The target is a late embryogenesis abundant protein LEA-2 subgroup domain-containing protein from Cytophagales.

Target sequence: MLKWIAGGAAAFFAGRYLLRLQKASQTIVTRTSLKVNRVGLSGIELKASIRLQNPNPVALAIQFPFLNLTHKDVSIGSSTVKNETIQLSENSEKTFDMAIQSAGWLTLIQVLGADIVQKIRSGQKVSLDLLATTSTQINGIPYEQQELIKLTI

Starting minibinder sequence: DPPPPERAQVRILERFARRGFRHPANRAFVLRQLRRFLASLIESSGGDRRMARRVYRSLLRAARRAA

Predicted complex (target, then binder):
Amino acid sequence: MLKWIAGGAAAFFAGRYLLRLQKASQTIVTRTSLKVNRVGLSGIELKASIRLQNPNPVALAIQFPFLNLTHKDVSIGSSTVKNETIQLSENSEKTFDMAIQSAGWLTLIQVLGADIVQKIRSGQKVSLDLLATTSTQINGIPYEQQELIKLTI
Amino acid sequence: DPPPPERAQVRILERFARRGFRHPANRAFVLRQLRRFLASLIESSGGDRRMARRVYRSLLRAARRAA
Repeated sequence: MLKWIAGGAAAFFAGRYLLRLQKASQTIVTRTSLKVNRVGLSGIELKASIRLQNPNPVALAIQFPFLNLTHKDVSIGSSTVKNETIQLSENSEKTFDMAIQSAGWLTLIQVLGADIVQKIRSGQKVSLDLLATTSTQINGIPYEQQELIKLTI
Repeated sequence: DPPPPERAQVRILERFARRGFRHPANRAFVLRQLRRFLASLIESSGGDRRMARRVYRSLLRAARRAA
């Protein structure tokens, strides 16, 4: 009888702990800013800063995030995948700076339209509505967050 | 402890590639990003071209299946 009670208590606390870890990974808040670095011969180079906030009372292990930028569900640029894990302390935040390589001009014409691409290449101001998808793993659990971003080029 | 798992990188890039290949306009861009990952894998694995190419082909196969 006591073994069953002790086993039940241990299972209960282990289950609660796992649920807390799952909740913690789901409460990470991302905030992304984008800047145009240059408009070149092969496309657009952007700089992204991704702020990850850990509001939880436990430290989290976070894979270096991957950023994909889409317009109407079609990718127009992404970062690279890095093999790096970062510790994010309890009740803390960290900002990740990364380069974003756009798709080539041909793809950008197909996705954004020739008119918009011509304005970009001629230096006229253009505003784009982009969906930023941040992908990582938190304590080995896949995590993905989306943000709507307005980029002025 | 072992280095950060390669599975995280592959899983992330697989999802990116599958989503991208569904749009014909994205395919060239996705292929470029997969080739960049292949080059990075070869470099970080001390020139283990066979393993890196196996991973690359798996990603490409997954992307084509989604198209």

All structures and binding effects here are computed, not measured.

What is the verdict on Arg32Pro in the binder: tighter, looser or the same binding? Much looser, by prediction. Arg32, in the binder's second helix, hydrogen-bonds to the backbone of target Ser102. Proline cannot donate that bond and tends to kink helices, which may be why the mutant finds no reliable binding position.

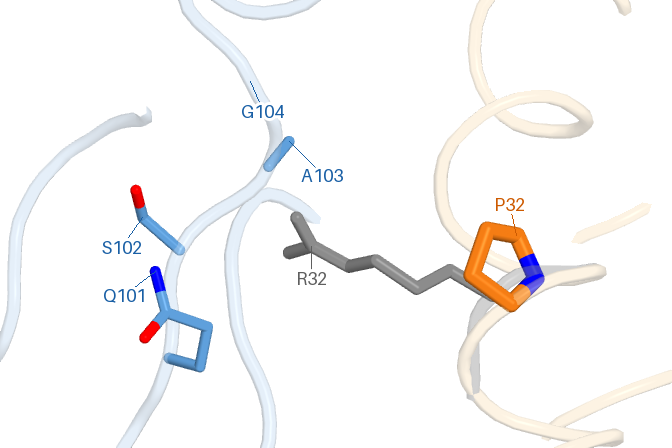
Arg32Pro near target Gln101, Ser102 and Ala103, with the old side chain gray, the new one orange and target residues blue. These views use one predicted model apiece and draw its polar contacts as dashes; a bond that most other predictions lack is treated as absent in the text.

Is the His23Tyr mutant worse at binding than the running best? Yes, it is predicted to be far worse. From the loop between the first two helices, binder His23 touches target Asp73 and Val74 and hydrogen-bonds to the Asp73 backbone. Tyrosine keeps Val74 and reaches Val111 but loses Asp73, and contacts slip in both flanking helices. The larger ring probably fits this polar spot poorly.

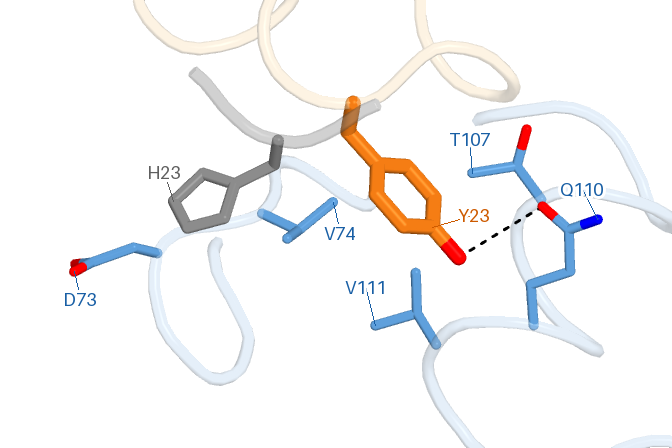
His23Tyr with target Asp73, Val74 and Val111.

In what direction, if any, would Gln9Asn, Phe16Leu, Ala25Val and Phe29Asp together move binding? Sharply downward, in the prediction, with no dependable complex. Binder Phe16 had rested on target Phe66, Asn68 and Ser78, and binder Phe29 on Ser75, Gly77, Ser78, Ser102 and Ala103. Removing both rings and putting a charge in place of one is plausibly costly, though no substitution can be blamed alone.

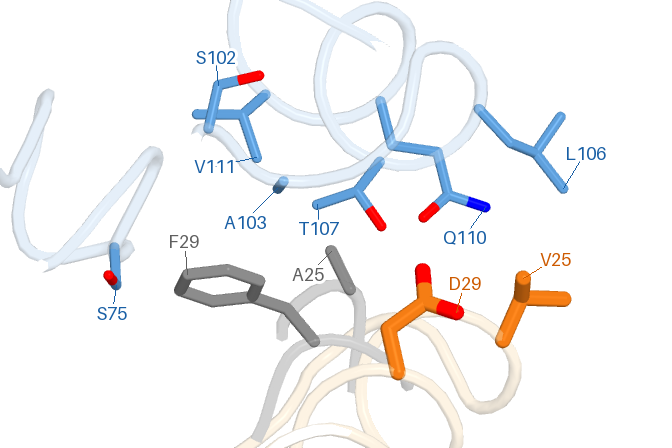
Phe29Asp and Ala25Val, laid onto the earlier design's pose, near target Ser75, Ala103 and Gln110.

Is it correct to say that the Phe21Tyr mutant outperforms the running best? Correct; it is predicted to bind better. Position 21 ends the binder's first helix, and neither ring makes lasting contact with the target, so the interface does not explain the gain. Tyr21 is carried forward.

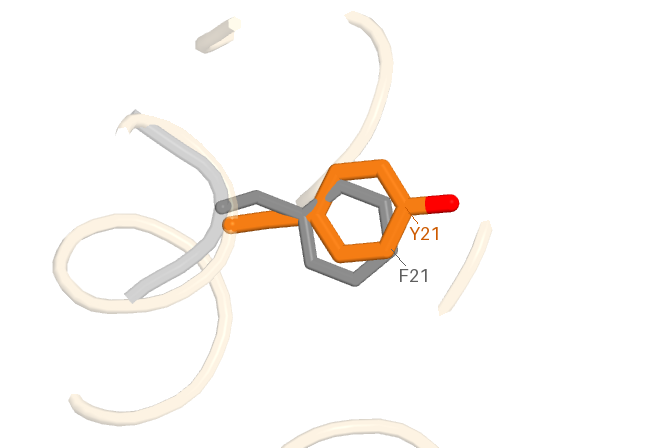
Phe21Tyr, with no target residue close enough to be drawn.

Would Phe29Met be a step backward for this binder? Yes, predicted binding worsens. Of the target residues beneath the binder's Phe29 ring, methionine keeps only Gly77 and Ala103, letting go of Ser75, Ser78 and Ser102. Nearby hydrogen bonds also rearrange. A flat ring seems to cover this patch of small residues better than a slender, flexible chain.

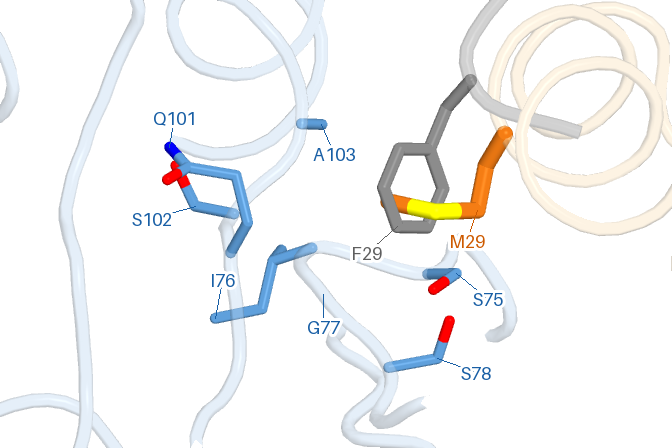
Phe29Met with target Ser75, Gly77, Ser78, Ser102 and Ala103.

Do Arg11Leu, Ile12Met, Phe16Tyr and Phe29Thr together make binding tighter, looser or the same? Far looser, as modelled, and the binder has no clear placement. Its Arg11 only grazed the target, but Ile12 sat against target Phe66, Val81, Ser135 and Thr136. Altering that residue and both interface phenylalanines likely disturbs too much of the nonpolar contact surface.

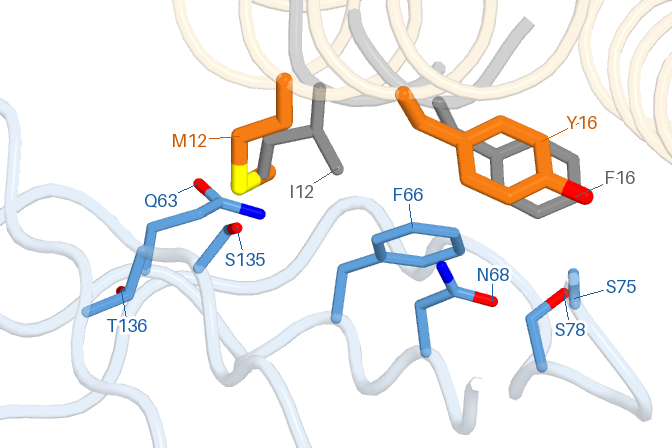
Ile12Met and Phe16Tyr with target Phe66, Asn68, Ser135 and Thr136.

Does the Ala25Gln mutant bind worse than the running best? No, they are predicted to be comparable. Early in the binder's second helix, Ala25 touches target Gln110. Glutamine keeps that contact and adds Val74, so there appears to be room for a flexible polar chain but little reward. Alanine stays.

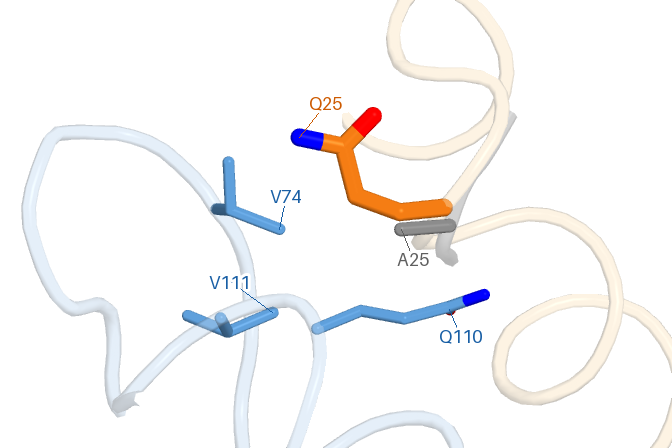
Ala25Gln with target Val74, Gln110 and Val111.

Which way, if any, would Ile12Ser, Ala25Asn, Arg32Pro and Gln33His move binding? Steeply downward, by computation, leaving no credible complex. Serine removes most of binder Ile12's nonpolar bulk, and histidine replaces a glutamine that hydrogen-bonded to target Ser78 and the Ser79 backbone. Arg32Pro was highly damaging alone, so the result says little about the other substitutions.

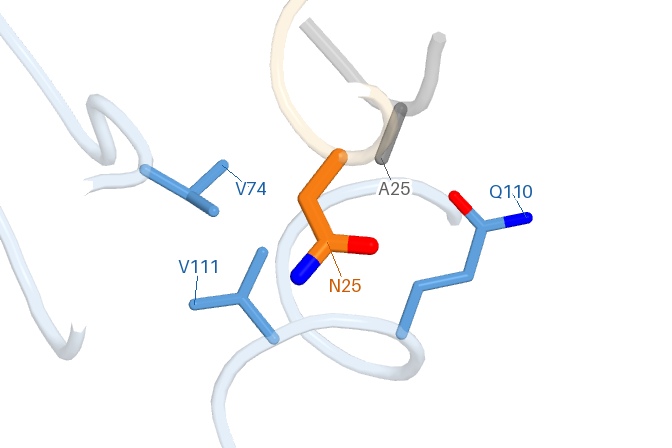
Ala25Asn, laid onto the earlier design's pose, near target Val74, Gln110 and Val111.

Is it correct that the mutant with Arg11Ala, Ile12Val, Phe29Met and Arg32Gly outperforms the running best? Incorrect; it is predicted to underperform badly. The binder's Val12 keeps target Phe66 and Ser135 but misses Val81 and Thr136. Its Met29 again covers less than phenylalanine, Gly32 gives up the bond to target Ser102, and Ala11 loses a marginal contact. These losses probably add up, and glycine may also loosen the helix.

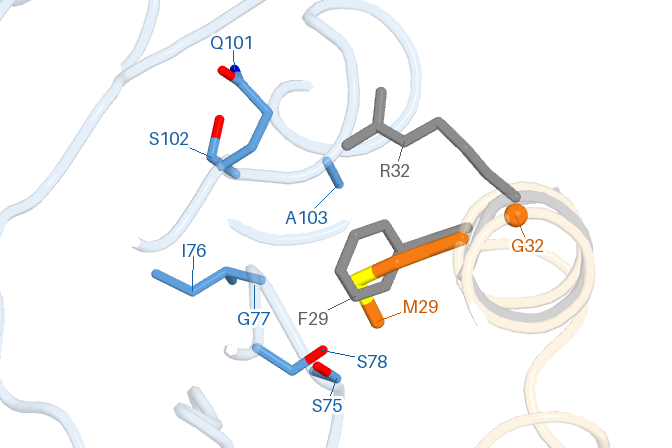
Phe29Met and Arg32Gly with target Ser75, Gly77, Ser102 and Ala103.

Would Ile12Leu with Asn26Tyr set the binder back? Yes, greatly, in the prediction, which settles on no firm arrangement. Binder Asn26 lay against target Val74 and Ser75 and hydrogen-bonded to the Ser75 backbone. Tyrosine may be too bulky to sit so close to that strand, although leucine's different branching at position 12 could also contribute.

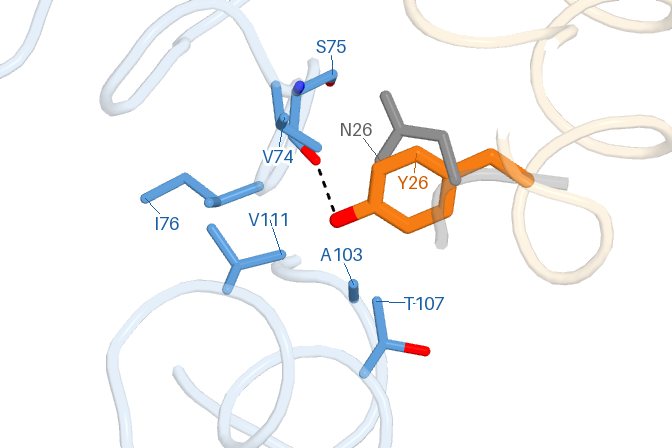
Asn26Tyr with target Val74, Ser75 and Ile76.

What is the verdict on Gln9Lys with Gln33Phe: tighter, looser or the same? Much looser, as computed, with no trustworthy binding position. Binder Gln9 lay along target Val81, Lys82 and Asn83, where an added positive charge might be unwelcome. Phenylalanine at binder position 33 cannot make glutamine's hydrogen bonds to target Ser78 and Ser79. Either change could be responsible.

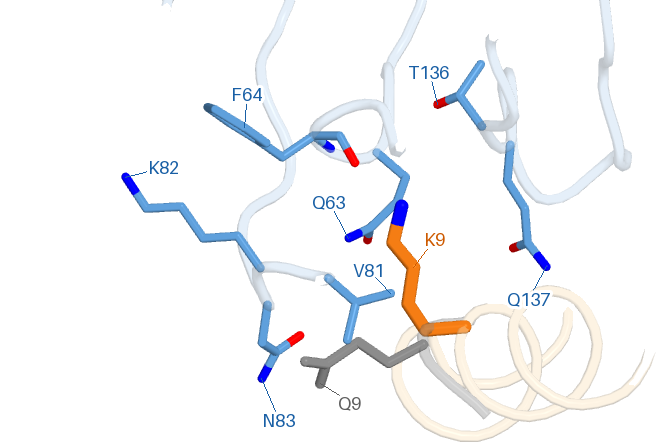
Gln9Lys, laid onto the earlier design's pose, near target Val81, Lys82 and Asn83.

Is the mutant with Pro5Asp and Ala25Tyr a worse binder than the running best? Yes, far worse by prediction, and it fails to dock convincingly. Binder Pro5 only brushed target Asn83, while Ala25 faced target Gln110. Glutamine was tolerated at position 25, but a rigid ring may crowd the site. The aspartate's effect cannot be separated out.

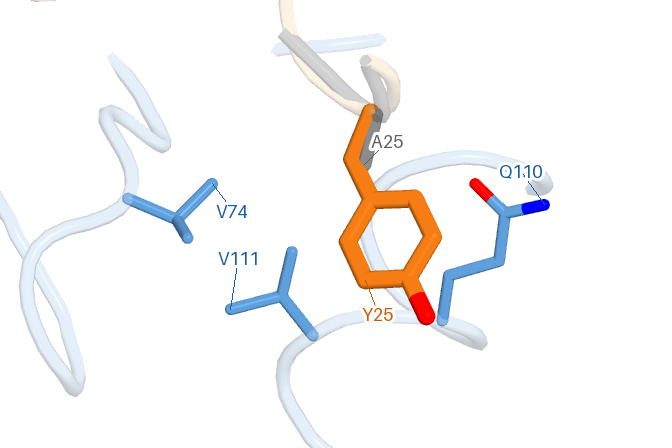
Ala25Tyr with target Val74, Gln110 and Val111.

In what direction, if any, would Gln9His move binding? Downward, according to the prediction. In the binder's first helix, histidine keeps glutamine's contacts with target Val81, Lys82 and Asn83, and adds hydrogen bonds to Gln63 and the Lys82 backbone. The contacts do not explain the decline, a reminder that extra bonds need not improve a design.

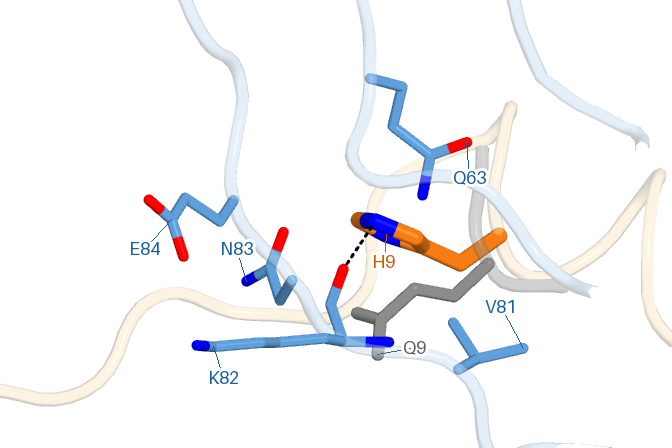
Gln9His with target Gln63, Val81, Lys82 and Asn83.

Is it correct to say that Pro2Leu, Gly20Ser, Leu31Arg and Phe37Ser together beat the running best? Correct; the mutant is predicted to bind better. Binder Phe37 leaned on target Val81, whereas serine touches Thr80 and hydrogen-bonds to the Val81 backbone. Binder Leu41 now meets Val81, and binder Gln33 gains a bond to the target's Ser78 backbone. The binder's Ser20 grazes target Asn68 and Ser75, while positions 2 and 31 remain out of contact. A small polar residue at position 37 may let the second helix settle against the target, but the credit is shared. All four are carried forward.

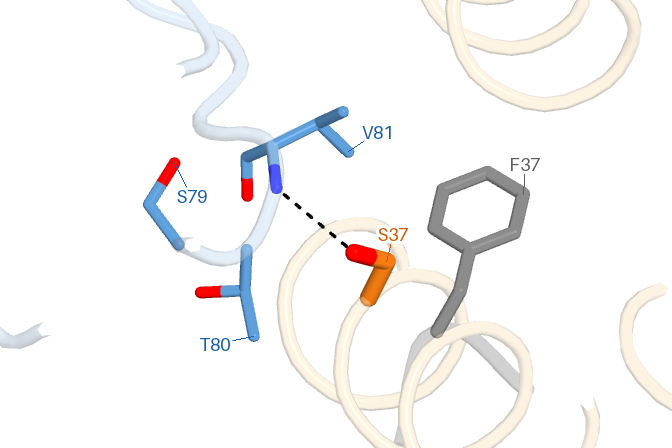
Phe37Ser with target Ser79, Thr80 and Val81.

Would Pro5Ala with Gln9Trp be a step backward? No, predicted binding more or less stands still. The backbone of binder Ala5 bonds to target Gln137. Tryptophan trades glutamine's bond to the target's Lys82 backbone for a broad contact with Gln63, Phe66, Val81, Ser135 and Thr136. Meanwhile binder Ile12 loses Phe66 and Thr136, and binder His23 loses its bond to target Asp73, so gains and losses may cancel. Neither substitution is kept.

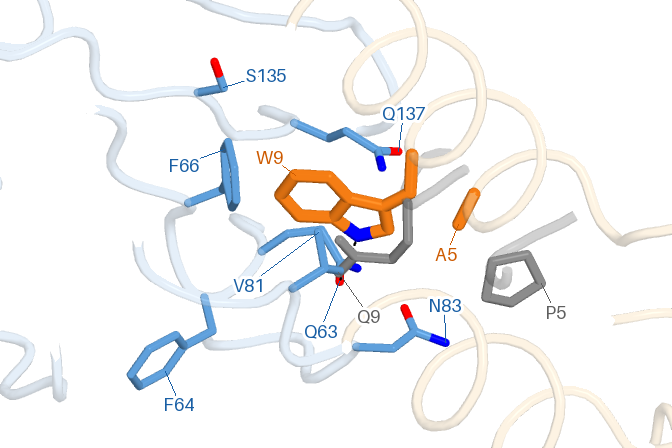
Gln9Trp and Pro5Ala with target Gln63, Phe66, Val81 and Gln137.

Is binding tighter, looser or the same with Phe16Leu and Ser40Thr? Far looser, as modelled. Binder Phe16 rested on target Phe66, Asn68 and Ser78, which leucine only skims. In the second helix, Thr40 loses serine's hydrogen bond to the target's Val81 backbone. Both substitutions look conservative, yet each gives up an interaction, suggesting that exact shape matters here.

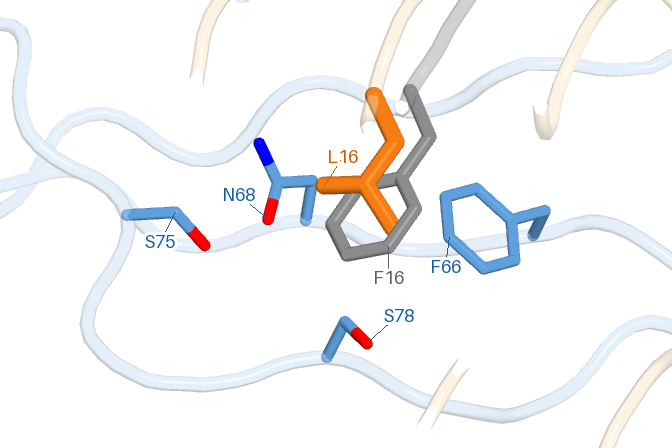
Phe16Leu with target Phe66, Asn68, Ser75 and Ser78.

Is the mutant with Gln9Trp, Arg31Leu, Arg32Ser and Ser37His worse at binding than the running best? Yes, it is predicted to be worse. Binder Trp9 now lies along target Val81, Lys82 and Asn83, and Leu31 makes no contact. Binder Ser32 loses the bond to target Ser102. Binder His37 keeps the bond to the target's Val81 backbone, but binder Leu41 leaves the target and Gln33 loses a backbone bond. A weaker hold by the second helix is a plausible cause.

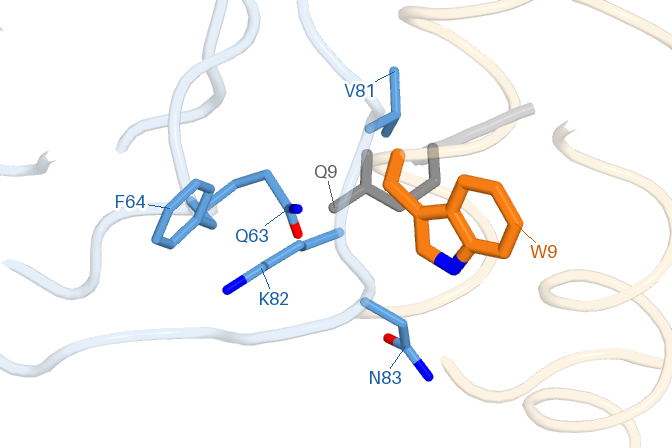
Gln9Trp with target Gln63, Val81, Lys82 and Asn83.

Which way, if any, would Leu13Phe, His23Phe, Phe29Trp and Leu41Glu move binding? A long way downward, by prediction. Binder Phe13 still touches target Val81, and binder Trp29 spreads further, reaching target Ile76 and bonding to the Ser102 backbone. However, binder Phe23 cannot bond to target Asp73, and Glu41 gives up leucine's contact with Val81. The result echoes His23Tyr, so it does not show that tryptophan itself is harmful.

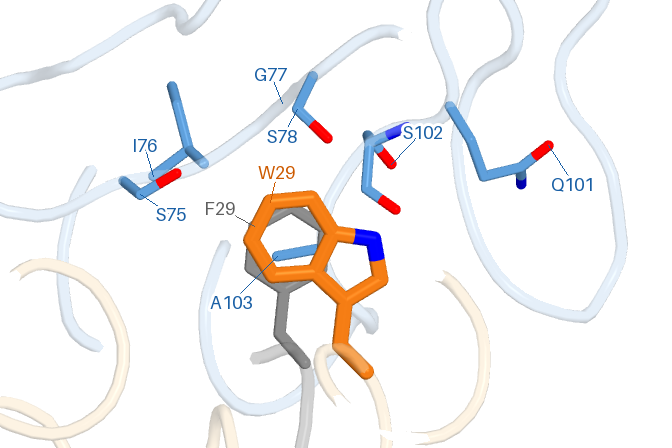
Phe29Trp with target Ser75, Ile76, Gly77 and Ser102.

Is it correct that the mutant with Pro5Asn and Leu38Val outperforms the running best? Correct; its predicted binding is better. Binder Asn5 brushes target Thr85 where proline brushed Asn83, and position 38 has no lasting target contact before or after. Binder Gln9 shifts its hydrogen bond from the target's Lys82 backbone to Asn83. These small changes do not clearly explain the gain. Both substitutions are kept.

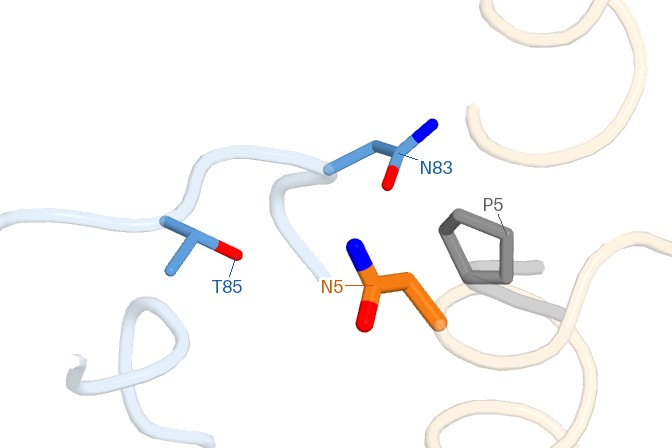
Pro5Asn with target Asn83 and Thr85.

The best design overall combines Pro2Leu, Pro5Asn, Gly20Ser, Phe21Tyr, Leu31Arg, Phe37Ser and Leu38Val. It has a confidently modelled interface and is predicted to bind far better than the starting design.

Final sequence: DLPPNERAQVRILERFARRSYRHPANRAFVRRQLRRSVASLIESSGGDRRMARRVYRSLLRAARRAA

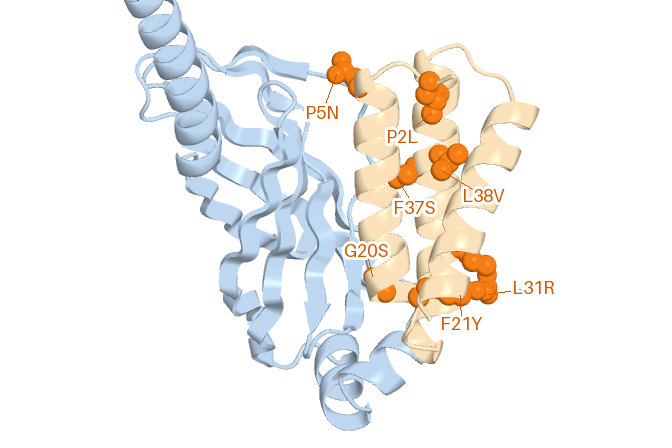
The whole final complex, with the target pale blue, the binder pale orange and side chains that differ from the start as orange spheres.

What does this target want from a binder? The predictions favor two helices that lay nonpolar side chains across its strands. On the binder, that means Ile12 against target Phe66, Ser135 and Thr136, Phe16 against Phe66, Asn68 and Ser78, and Phe29 over Gly77 and Ala103. The case for Phe29 is the most direct, since the other two changed only in combinations.

Around them, the predictions favor polar side chains that reach the target's backbone: binder His23 to Asp73, Arg32 to Ser102, Gln33 to Ser78 and Ser79, and Ser37 to Val81. Binder Gln9 bonds to target Gln63 and Asn83. Binder Arg15 and Arg19 form salt bridges with target Glu144, though neither was varied.

The predictions disfavor proline at binder position 32, tyrosine at 23, methionine at 29 and histidine at 9. With less certainty, they also disfavor shrinking positions 12 and 16 or putting bulky rings at 25, 26 and 33. The predicted gains come from leaving the central contacts in place and changing residues at the rim of the interface or away from it.